# Reading the interface of a minibinder for a MarR-family regulator

The target, a MarR-family DNA-binding transcriptional regulator from Micrococcaceae, or possibly one domain of it: MNKGIATRSLYPLFSELTRLETELWDGLDNTLRKEYGLPMSRFEPMAVMDRLGACRVLDVATALAISVGGTSKLIDRIEKSGYCRRRNNPDDRRSSLIELTAEGRTILERARRTVDAELELRLAPAMSQQGAEELMELLRRLRDVSPMAAVGRSS

The starting minibinder, 86 residues long: GIIEEAEALLRRVAASPEKPSKEDVAELERIVLGSSPEQVKEIADLFNYFFENVDDSPDNEAGMDNLLDLFRFFPLYAWYVLSVNQ

Predicted structure:
Amino acid sequence: MNKGIATRSLYPLFSELTRLETELWDGLDNTLRKEYGLPMSRFEPMAVMDRLGACRVLDVATALAISVGGTSKLIDRIEKSGYCRRRNNPDDRRSSLIELTAEGRTILERARRTVDAELELRLAPAMSQQGAEELMELLRRLRDVSPMAAVGRSS
Amino acid sequence: GIIEEAEALLRRVAASPEKPSKEDVAELERIVLGSSPEQVKEIADLFNYFFENVDDSPDNEAGMDNLLDLFRFFPLYAWYVLSVNQ
Repeated sequence: MNKGIATRSLYPLFSELTRLETELWDGLDNTLRKEYGLPMSRFEPMAVMDRLGACRVLDVATALAISVGGTSKLIDRIEKSGYCRRRNNPDDRRSSLIELTAEGRTILERARRTVDAELELRLAPAMSQQGAEELMELLRRLRDVSPMAAVGRSS
Repeated sequence: GIIEEAEALLRRVAASPEKPSKEDVAELERIVLGSSPEQVKEIADLFNYFFENVDDSPDNEAGMDNLLDLFRFFPLYAWYVLSVNQ
């Protein structure tokens, strides 16, 4: 029996990861837009802001793996919706701190519960809690050896 | 060339009121999988250029979201290219 991954094609694994990600994203995006008018592309940065608390644009950009300039424009759009705000950084007047508004935290918390419920419905039939933990560990190891870490930081 | 194809795709996606189509995603895949590692970096720079320059007008509310929707595929395709060139 072949035990090594080096003797099997990895393209089917790549294809399954891509397909699963697409299905999950599209499902969540459709649900969030329908229930909250909130695209996944806005949900994710808001979740980052909530996790970090008051943070710099650079901190959000790092988490999203896009440029500071692009992140700043995304934050402007979220602020226009009333879900976050910029305020002066008391430690550096040349930078701003970004934080969710009370309305932003409220919609994020509702959206998060919806996301959790939908992920449970889509994933739990195929996987036990132990299976999910094992999969998460494998995915983290794959990310640790990934050349993509260099591309995202180097660009 | 391939960078000009990428630019045309990103420009079209940024201007569309609709999410990227299956055809748009397939086009990104072909472009990135046909790229050298240096061209992959150029395409990453191109995505960032478009993120920074997307039209903020009310008539283009979807542009940033659509670019981000397409971008989620880019790291996977780039990872594959970089992996097979090592």

The target site combines nonpolar surfaces around Phe14, Ile66 and Met148 with an acidic stretch (Glu21, Asp26, Asp29) and a basic one (Lys73, Arg77). The binder starts out meeting it mainly through helix 3, helix 4 and the loop between them.

All structures and binding effects here are computed rather than measured, with each verdict reflecting how a model rates the predicted interface. Each mutant is built on and compared with the current lead, initially the starting design.

## P75M

Problem: What is the predicted verdict on P75M: tighter, looser or the same binding?

Solution: Much tighter, and this mutant becomes the current lead. In binder helix 4, Pro75 only grazes target Met148, whereas methionine packs against it, probably thanks to its longer, flexible nonpolar side chain. Binder Leu76 also gains contact with target Glu21. Removing a proline may additionally steady the helix.

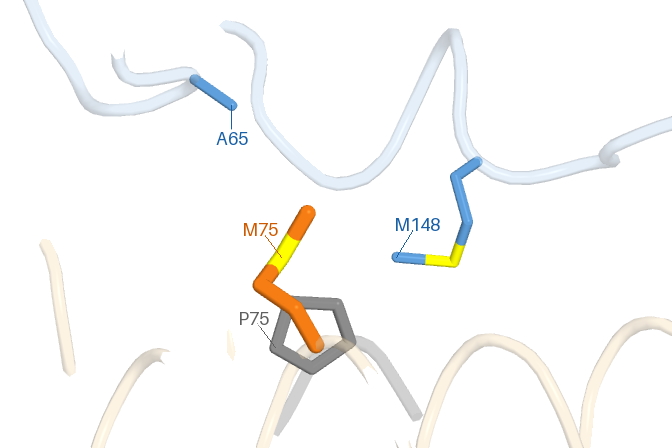
P75M beside target Ala65 and Met148, with the old side chain gray, the new one orange and target residues blue. Dashes in these pictures mark polar contacts in a single prediction; the description keeps to bonds found in a majority of the models.

## N48Q

Problem: Would you expect N48Q to help the binder engage the target?

Solution: No, it is predicted to hinder engagement, so Asn48 stays in helix 3. Both amides hydrogen-bond to the backbone of target Ser67, but glutamine shifts its packing from Ser67 to Ile66. Binder Phe71 loses its own contact with target Ile66, suggesting that the longer side chain competes for that surface.

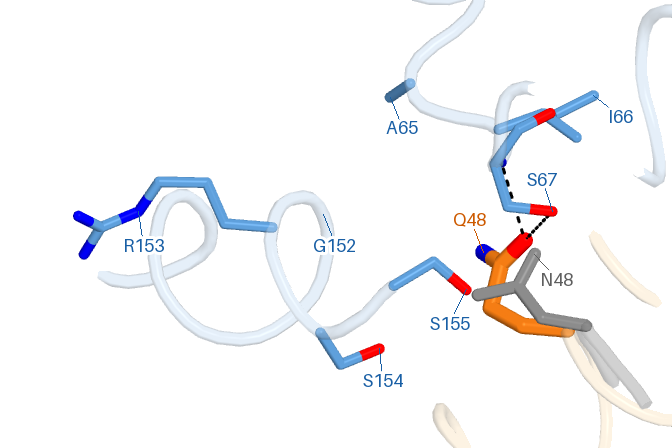
N48Q with target Ala65, Ile66 and Ser67.

## D45Y

Problem: If you try D45Y, what outcome for binding do you anticipate?

Solution: A predicted decline, and the replacement is dropped. Asp45 in binder helix 3 brushes target Ser155, while tyrosine finds no lasting partner. Binder Phe74 also leaves target Val151, though these small changes do not clearly explain the result.

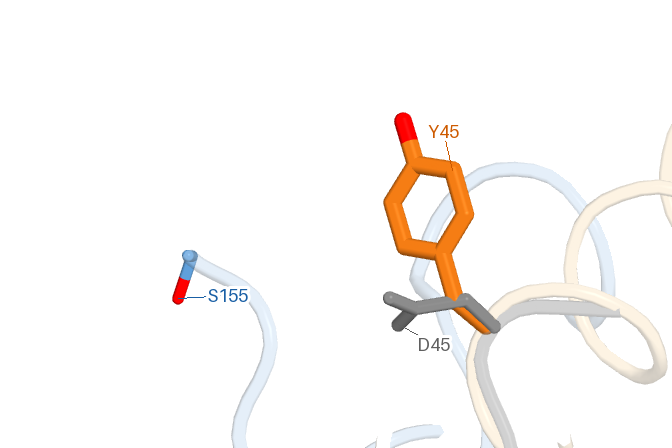
D45Y with target Ser155.

## V25R/A44K

Problem: Can you make V25R/A44K without expecting to lose binding?

Solution: Yes, binding is predicted to improve, and both replacements enter the current lead. Val25 in binder helix 2 has no stable target contact, but arginine reaches the acidic stretch and forms a salt bridge with Asp26. In helix 3, Lys44 gives up alanine's packing against target Val151 and merely skims Ala65; binder Phe74 loses Val151 too. The salt bridge is a plausible cause, but neither replacement is tested alone.

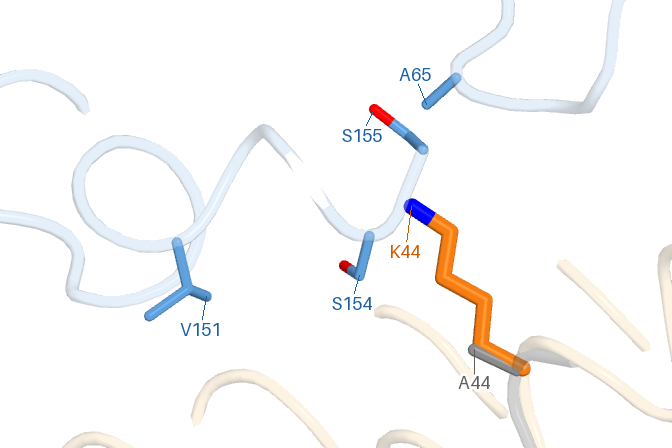
A44K with target Ala65, Val151, Ser154 and Ser155.

## E52W/L82F

Problem: Does E52W/L82F weaken predicted binding?

Solution: Yes, severely, and the current lead stands. Tryptophan at binder position 52 loses glutamate's hydrogen bond to target Ser67, although it still lies against Gly69 and adds packing and a backbone hydrogen bond with Lys73. Binder Phe82 touches target Pro147 and Val151, as leucine does. The lost hydrogen bond or the bulk at either position could be responsible.

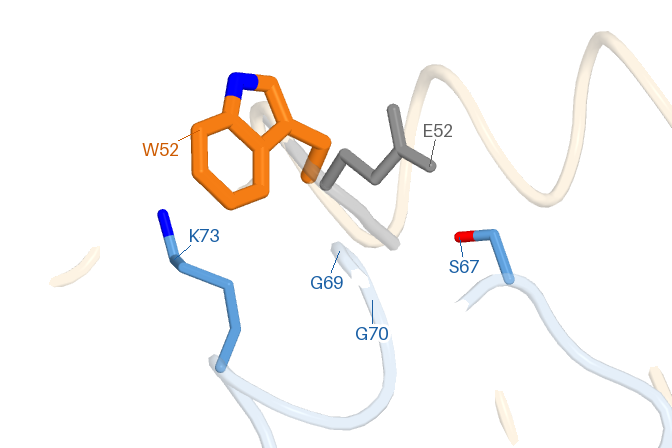
E52W with target Ser67, Gly69, Gly70 and Lys73.

## E29K

Problem: Does E29K make this a better binder?

Solution: No, it is predicted to be about the same and is not kept. Binder Glu29, in helix 2, hydrogen-bonds to target Tyr11, which lysine hardly reaches. Binder Arg72 meanwhile gains a salt bridge with target Asp26, which may offset the loss.

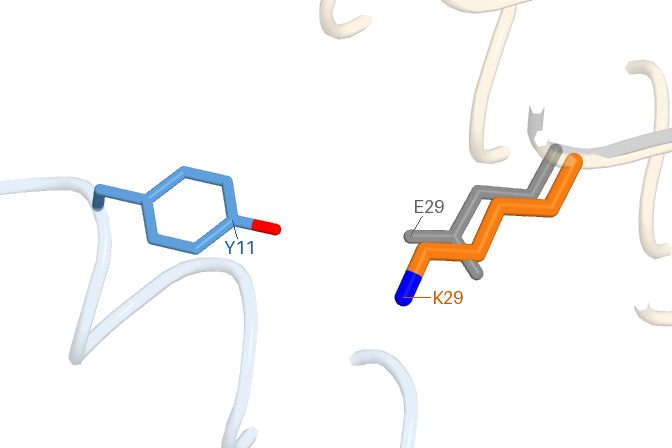
E29K with target Tyr11.

## Y80A

Problem: Give a verdict on Y80A: tighter, looser or unchanged?

Solution: Looser in the prediction, so Tyr80 remains. Its ring extends from binder helix 4 across target Tyr11 and Phe14, while alanine retains only Phe14. A methyl group seems too small to cover this aromatic patch.

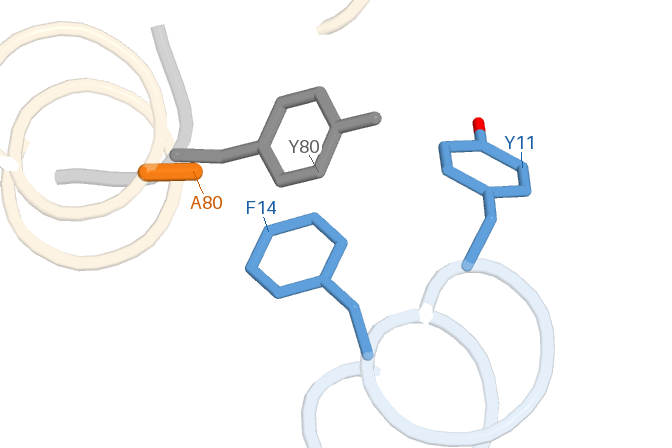
Y80A with target Tyr11 and Phe14.

## R72K

Problem: Should R72K help the binder engage its target?

Solution: No, modelled engagement seems unaffected, and Arg72 stays in helix 4. Lysine loses the salt bridge to target Glu21 but keeps one to target Glu44, along with packing against Trp25. Elsewhere, binder Phe73 gains contact with Trp25, while binder Lys19 and Asp65 lose some packing. A long, positive side chain apparently preserves enough of arginine's role.

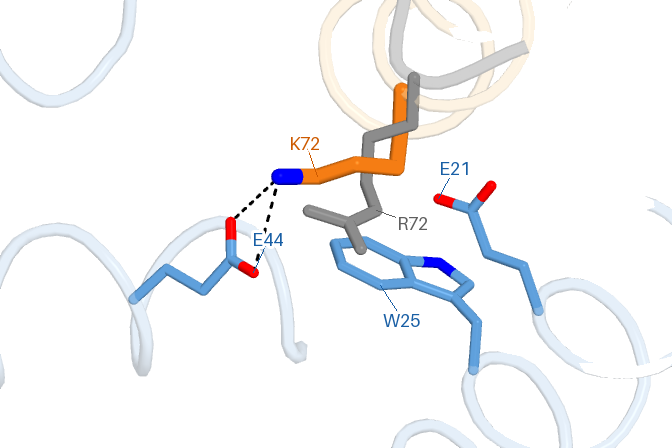
R72K with target Glu21, Trp25 and Glu44.

## V54Q/F71Y

Problem: What would you anticipate for binding with V54Q/F71Y?

Solution: Essentially no predicted change, so neither is carried forward. Binder loop position 54 stays at the fringe of target Lys73 and Arg77. Binder Tyr71 keeps the ring against target Ile66 and exchanges packing with Ala65 for a hydrogen bond to its backbone, possibly an even trade.

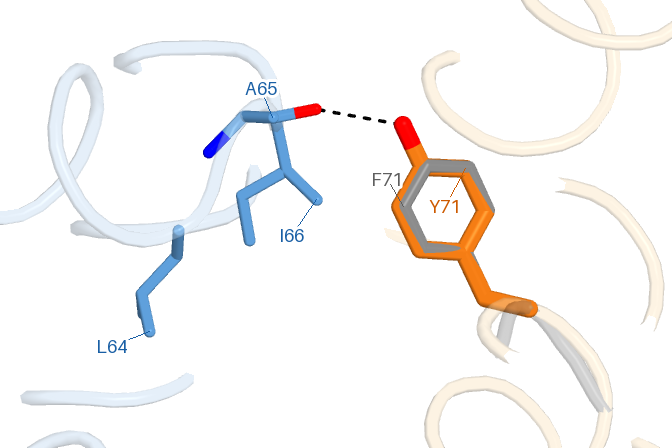
F71Y with target Leu64, Ala65 and Ile66.

## K19Q/K44Y/F73L

Problem: Can you order K19Q/K44Y/F73L without expecting a loss of binding?

Solution: Yes, computed binding improves, making this mutant the current lead. Where Lys44 makes only glancing contact, Tyr44 nestles against target Ala65, Val151 and Gly152 and hydrogen-bonds to the Ala65 backbone. Binder loop residue Gln19 trades a salt bridge with target Asp29 for a hydrogen bond and loses the bond to Asn30, but no longer puts positive charge beside Arg33.

Binder Leu73 has less contact with target Thr22 than phenylalanine does. Binder Asp69 loses its hydrogen bond to target Trp25 but escapes the like charges of Asp26 and Asp29. Better packing and less repulsion may both contribute, and no single replacement can take the credit.

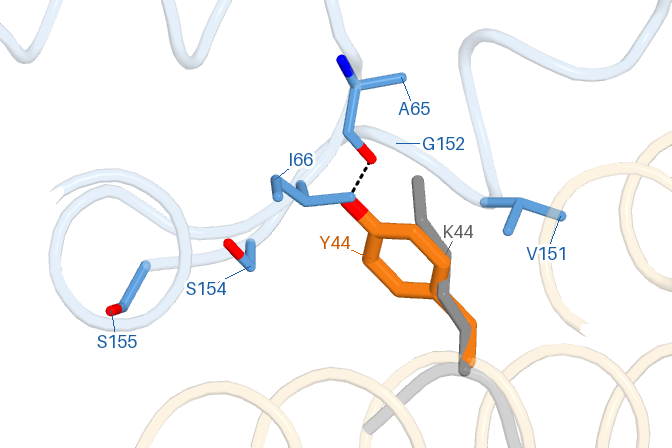
K44Y with target Ala65, Ile66, Val151 and Gly152.

## L73T/W79I/L82M

Problem: Is L73T/W79I/L82M predicted to weaken binding?

Solution: Yes, and these helix 4 replacements are set aside. Binder Trp79 spans target Phe14, Ser146 and Met148, whereas isoleucine reaches only Met148. Binder Met82 keeps target Val151 but loses Pro147 and Met148, and position 73 remains peripheral. Thinner coverage of the nonpolar surface is the likely cost.

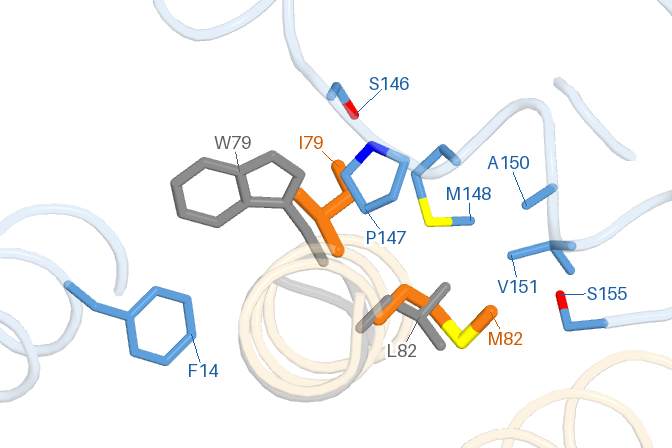
W79I/L82M with target Phe14, Ser146, Pro147, Met148 and Val151.

## E52T/Y80G/Q86Y

Problem: Does E52T/Y80G/Q86Y make a better binder?

Solution: No, a worse one by prediction, and the current lead is unchanged. Binder Thr52 swaps contacts with target Ser67 and Gly69 for a hydrogen bond to the Gly70 backbone. Binder Gly80 nearly abandons target Tyr11 and Phe14, and terminal Tyr86 finds no consistent partner. The loss of the ring at 80 echoes Y80A, although the other replacements may contribute.

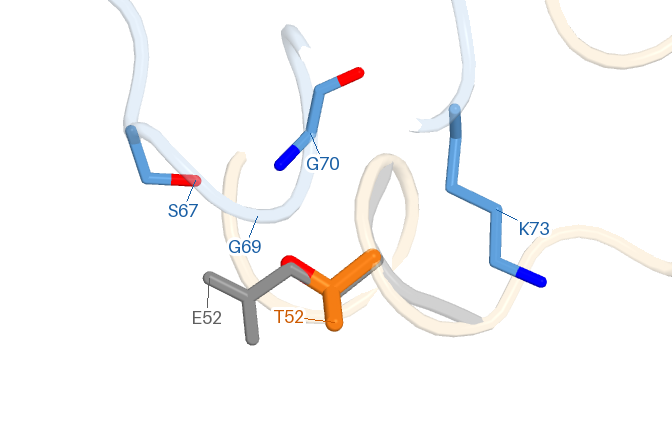
E52T with target Ser67, Gly69, Gly70 and Lys73.

## F51L

Problem: What is your call on F51L: tighter, looser or the same?

Solution: About the same predicted binding, so Phe51 stays. Either side chain rests against target Ile66 from binder helix 3, suggesting that this nonpolar contact does not require an aromatic ring.

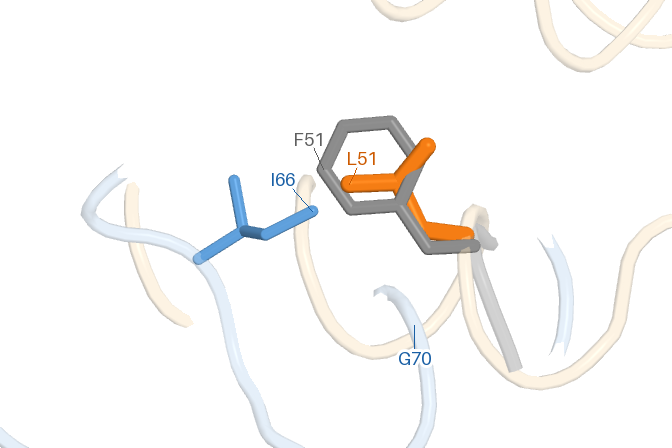
F51L with target Ile66 and Gly70.

## R72F/M75F/W79V

Problem: Would you expect R72F/M75F/W79V to aid engagement?

Solution: No, it is predicted to hinder it greatly and is discarded. Binder Phe72 still meets target Trp25 but cannot form the salt bridge to Glu21. Binder Phe75 and Val79 both retain target Met148, but valine loses Phe14 and Ser146. Binder Tyr44, Val54 and Leu82 also shed contacts. Lost charge pairing and lost packing probably add up.

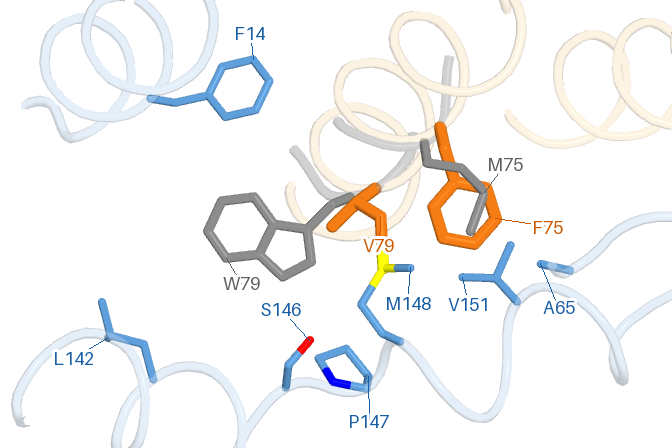
M75F/W79V with target Phe14, Ser146, Pro147 and Met148.

## Q19K/D55E/L76M

Problem: If you try Q19K/D55E/L76M, how should binding respond?

Solution: With essentially no computed change, and none is kept. Binder Met76 extends leucine's contact with target Glu21 to Leu17 and Thr18. Binder Lys19 regains its salt bridge to target Asp29, but like charges again lie near it and binder Asp69. The binder loop carrying Glu55 loses backbone hydrogen bonds to target Arg77 and a salt bridge to Lys73. Gains and losses may cancel.

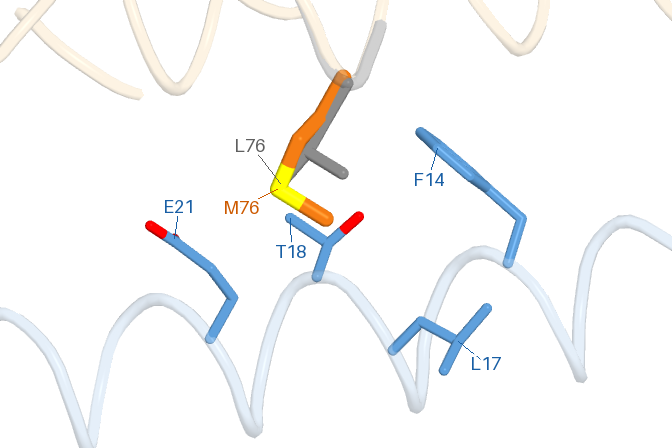
L76M with target Phe14, Leu17, Thr18 and Glu21.

## L33Y/F71Y/R72T

Problem: Can you make L33Y/F71Y/R72T and expect binding to hold?

Solution: No, predicted binding drops sharply, and the current lead stays. Binder Thr72 keeps contact with target Trp25 but forfeits the Glu21 salt bridge. Binder Tyr33, like leucine, scarcely meets target Tyr11 and Phe14, while binder Tyr71 again bonds to the target Ala65 backbone. Since F71Y is tolerated alongside V54Q, suspicion falls on R72T, though it is not isolated.

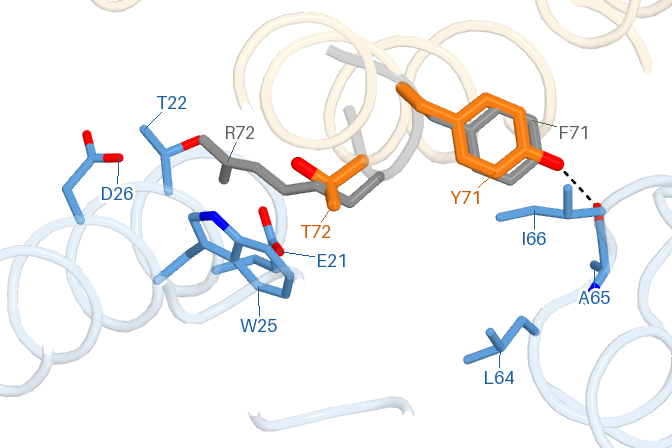
F71Y/R72T with target Glu21, Trp25, Ala65 and Ile66.

## Q19E

Problem: Does Q19E weaken binding?

Solution: No, predicted binding looks unaffected, and Gln19 is retained. Glutamate gains a salt bridge with target Arg33 but replaces the hydrogen bond to target Asp29 with a like-charge encounter. With opposite charges so close together on the target, either charge at binder position 19 seems to bring both attraction and repulsion.

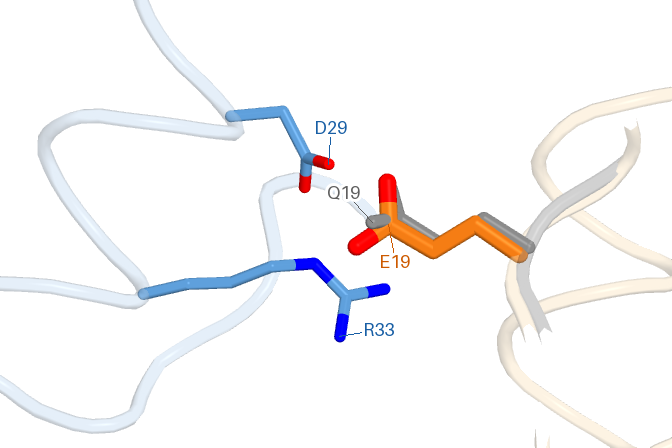
Q19E with target Asp29 and Arg33.

## What the target wants from a binder

The best design carries K19Q/V25R/A44Y/F73L/P75M. It ranks far above the start, and its interface is predicted with confidence.

Its sequence: GIIEEAEALLRRVAASPEQPSKEDRAELERIVLGSSPEQVKEIYDLFNYFFENVDDSPDNEAGMDNLLDLFRLFMLYAWYVLSVNQ

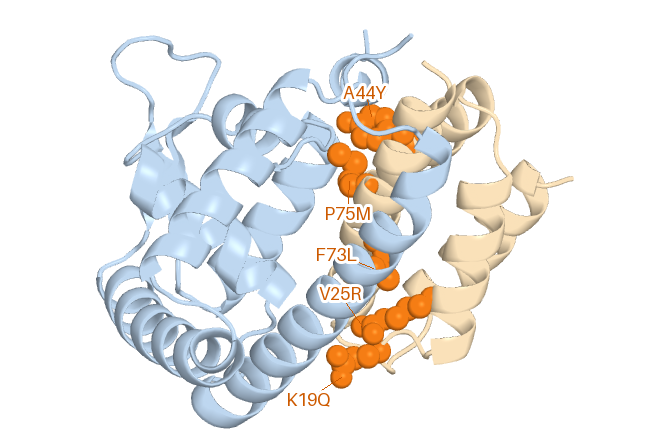
The final complex, with the target pale blue, the binder pale orange and side chains that differ from the start as orange spheres.

The predictions favor broad nonpolar coverage from binder helix 4. Met75 against target Met148 and binder Tyr80 across target Tyr11 and Phe14 have the clearest support, while combined mutants argue for keeping binder Trp79 and Leu82. Position 72 appears to need a long, positive side chain, arginine or lysine, beside target Trp25 and its acidic neighbors.

Elsewhere on the binder, the favored combinations place Arg25 near target Asp26, Tyr44 between target Ala65 and Val151, and Asn48 and Glu52 where they can hydrogen-bond to target Ser67. Binder position 51 accepts phenylalanine or leucine, and position 19 tolerates several polar side chains. Binder Asp56, Met64, Asp65 and Leu68 also line the interface but go untested.

The predictions disfavor proline at binder position 75, glutamine at 48, tyrosine at 45 and a small residue at 80. They also warn against combinations that remove the charge at 72, shrink Trp79 or replace Glu52.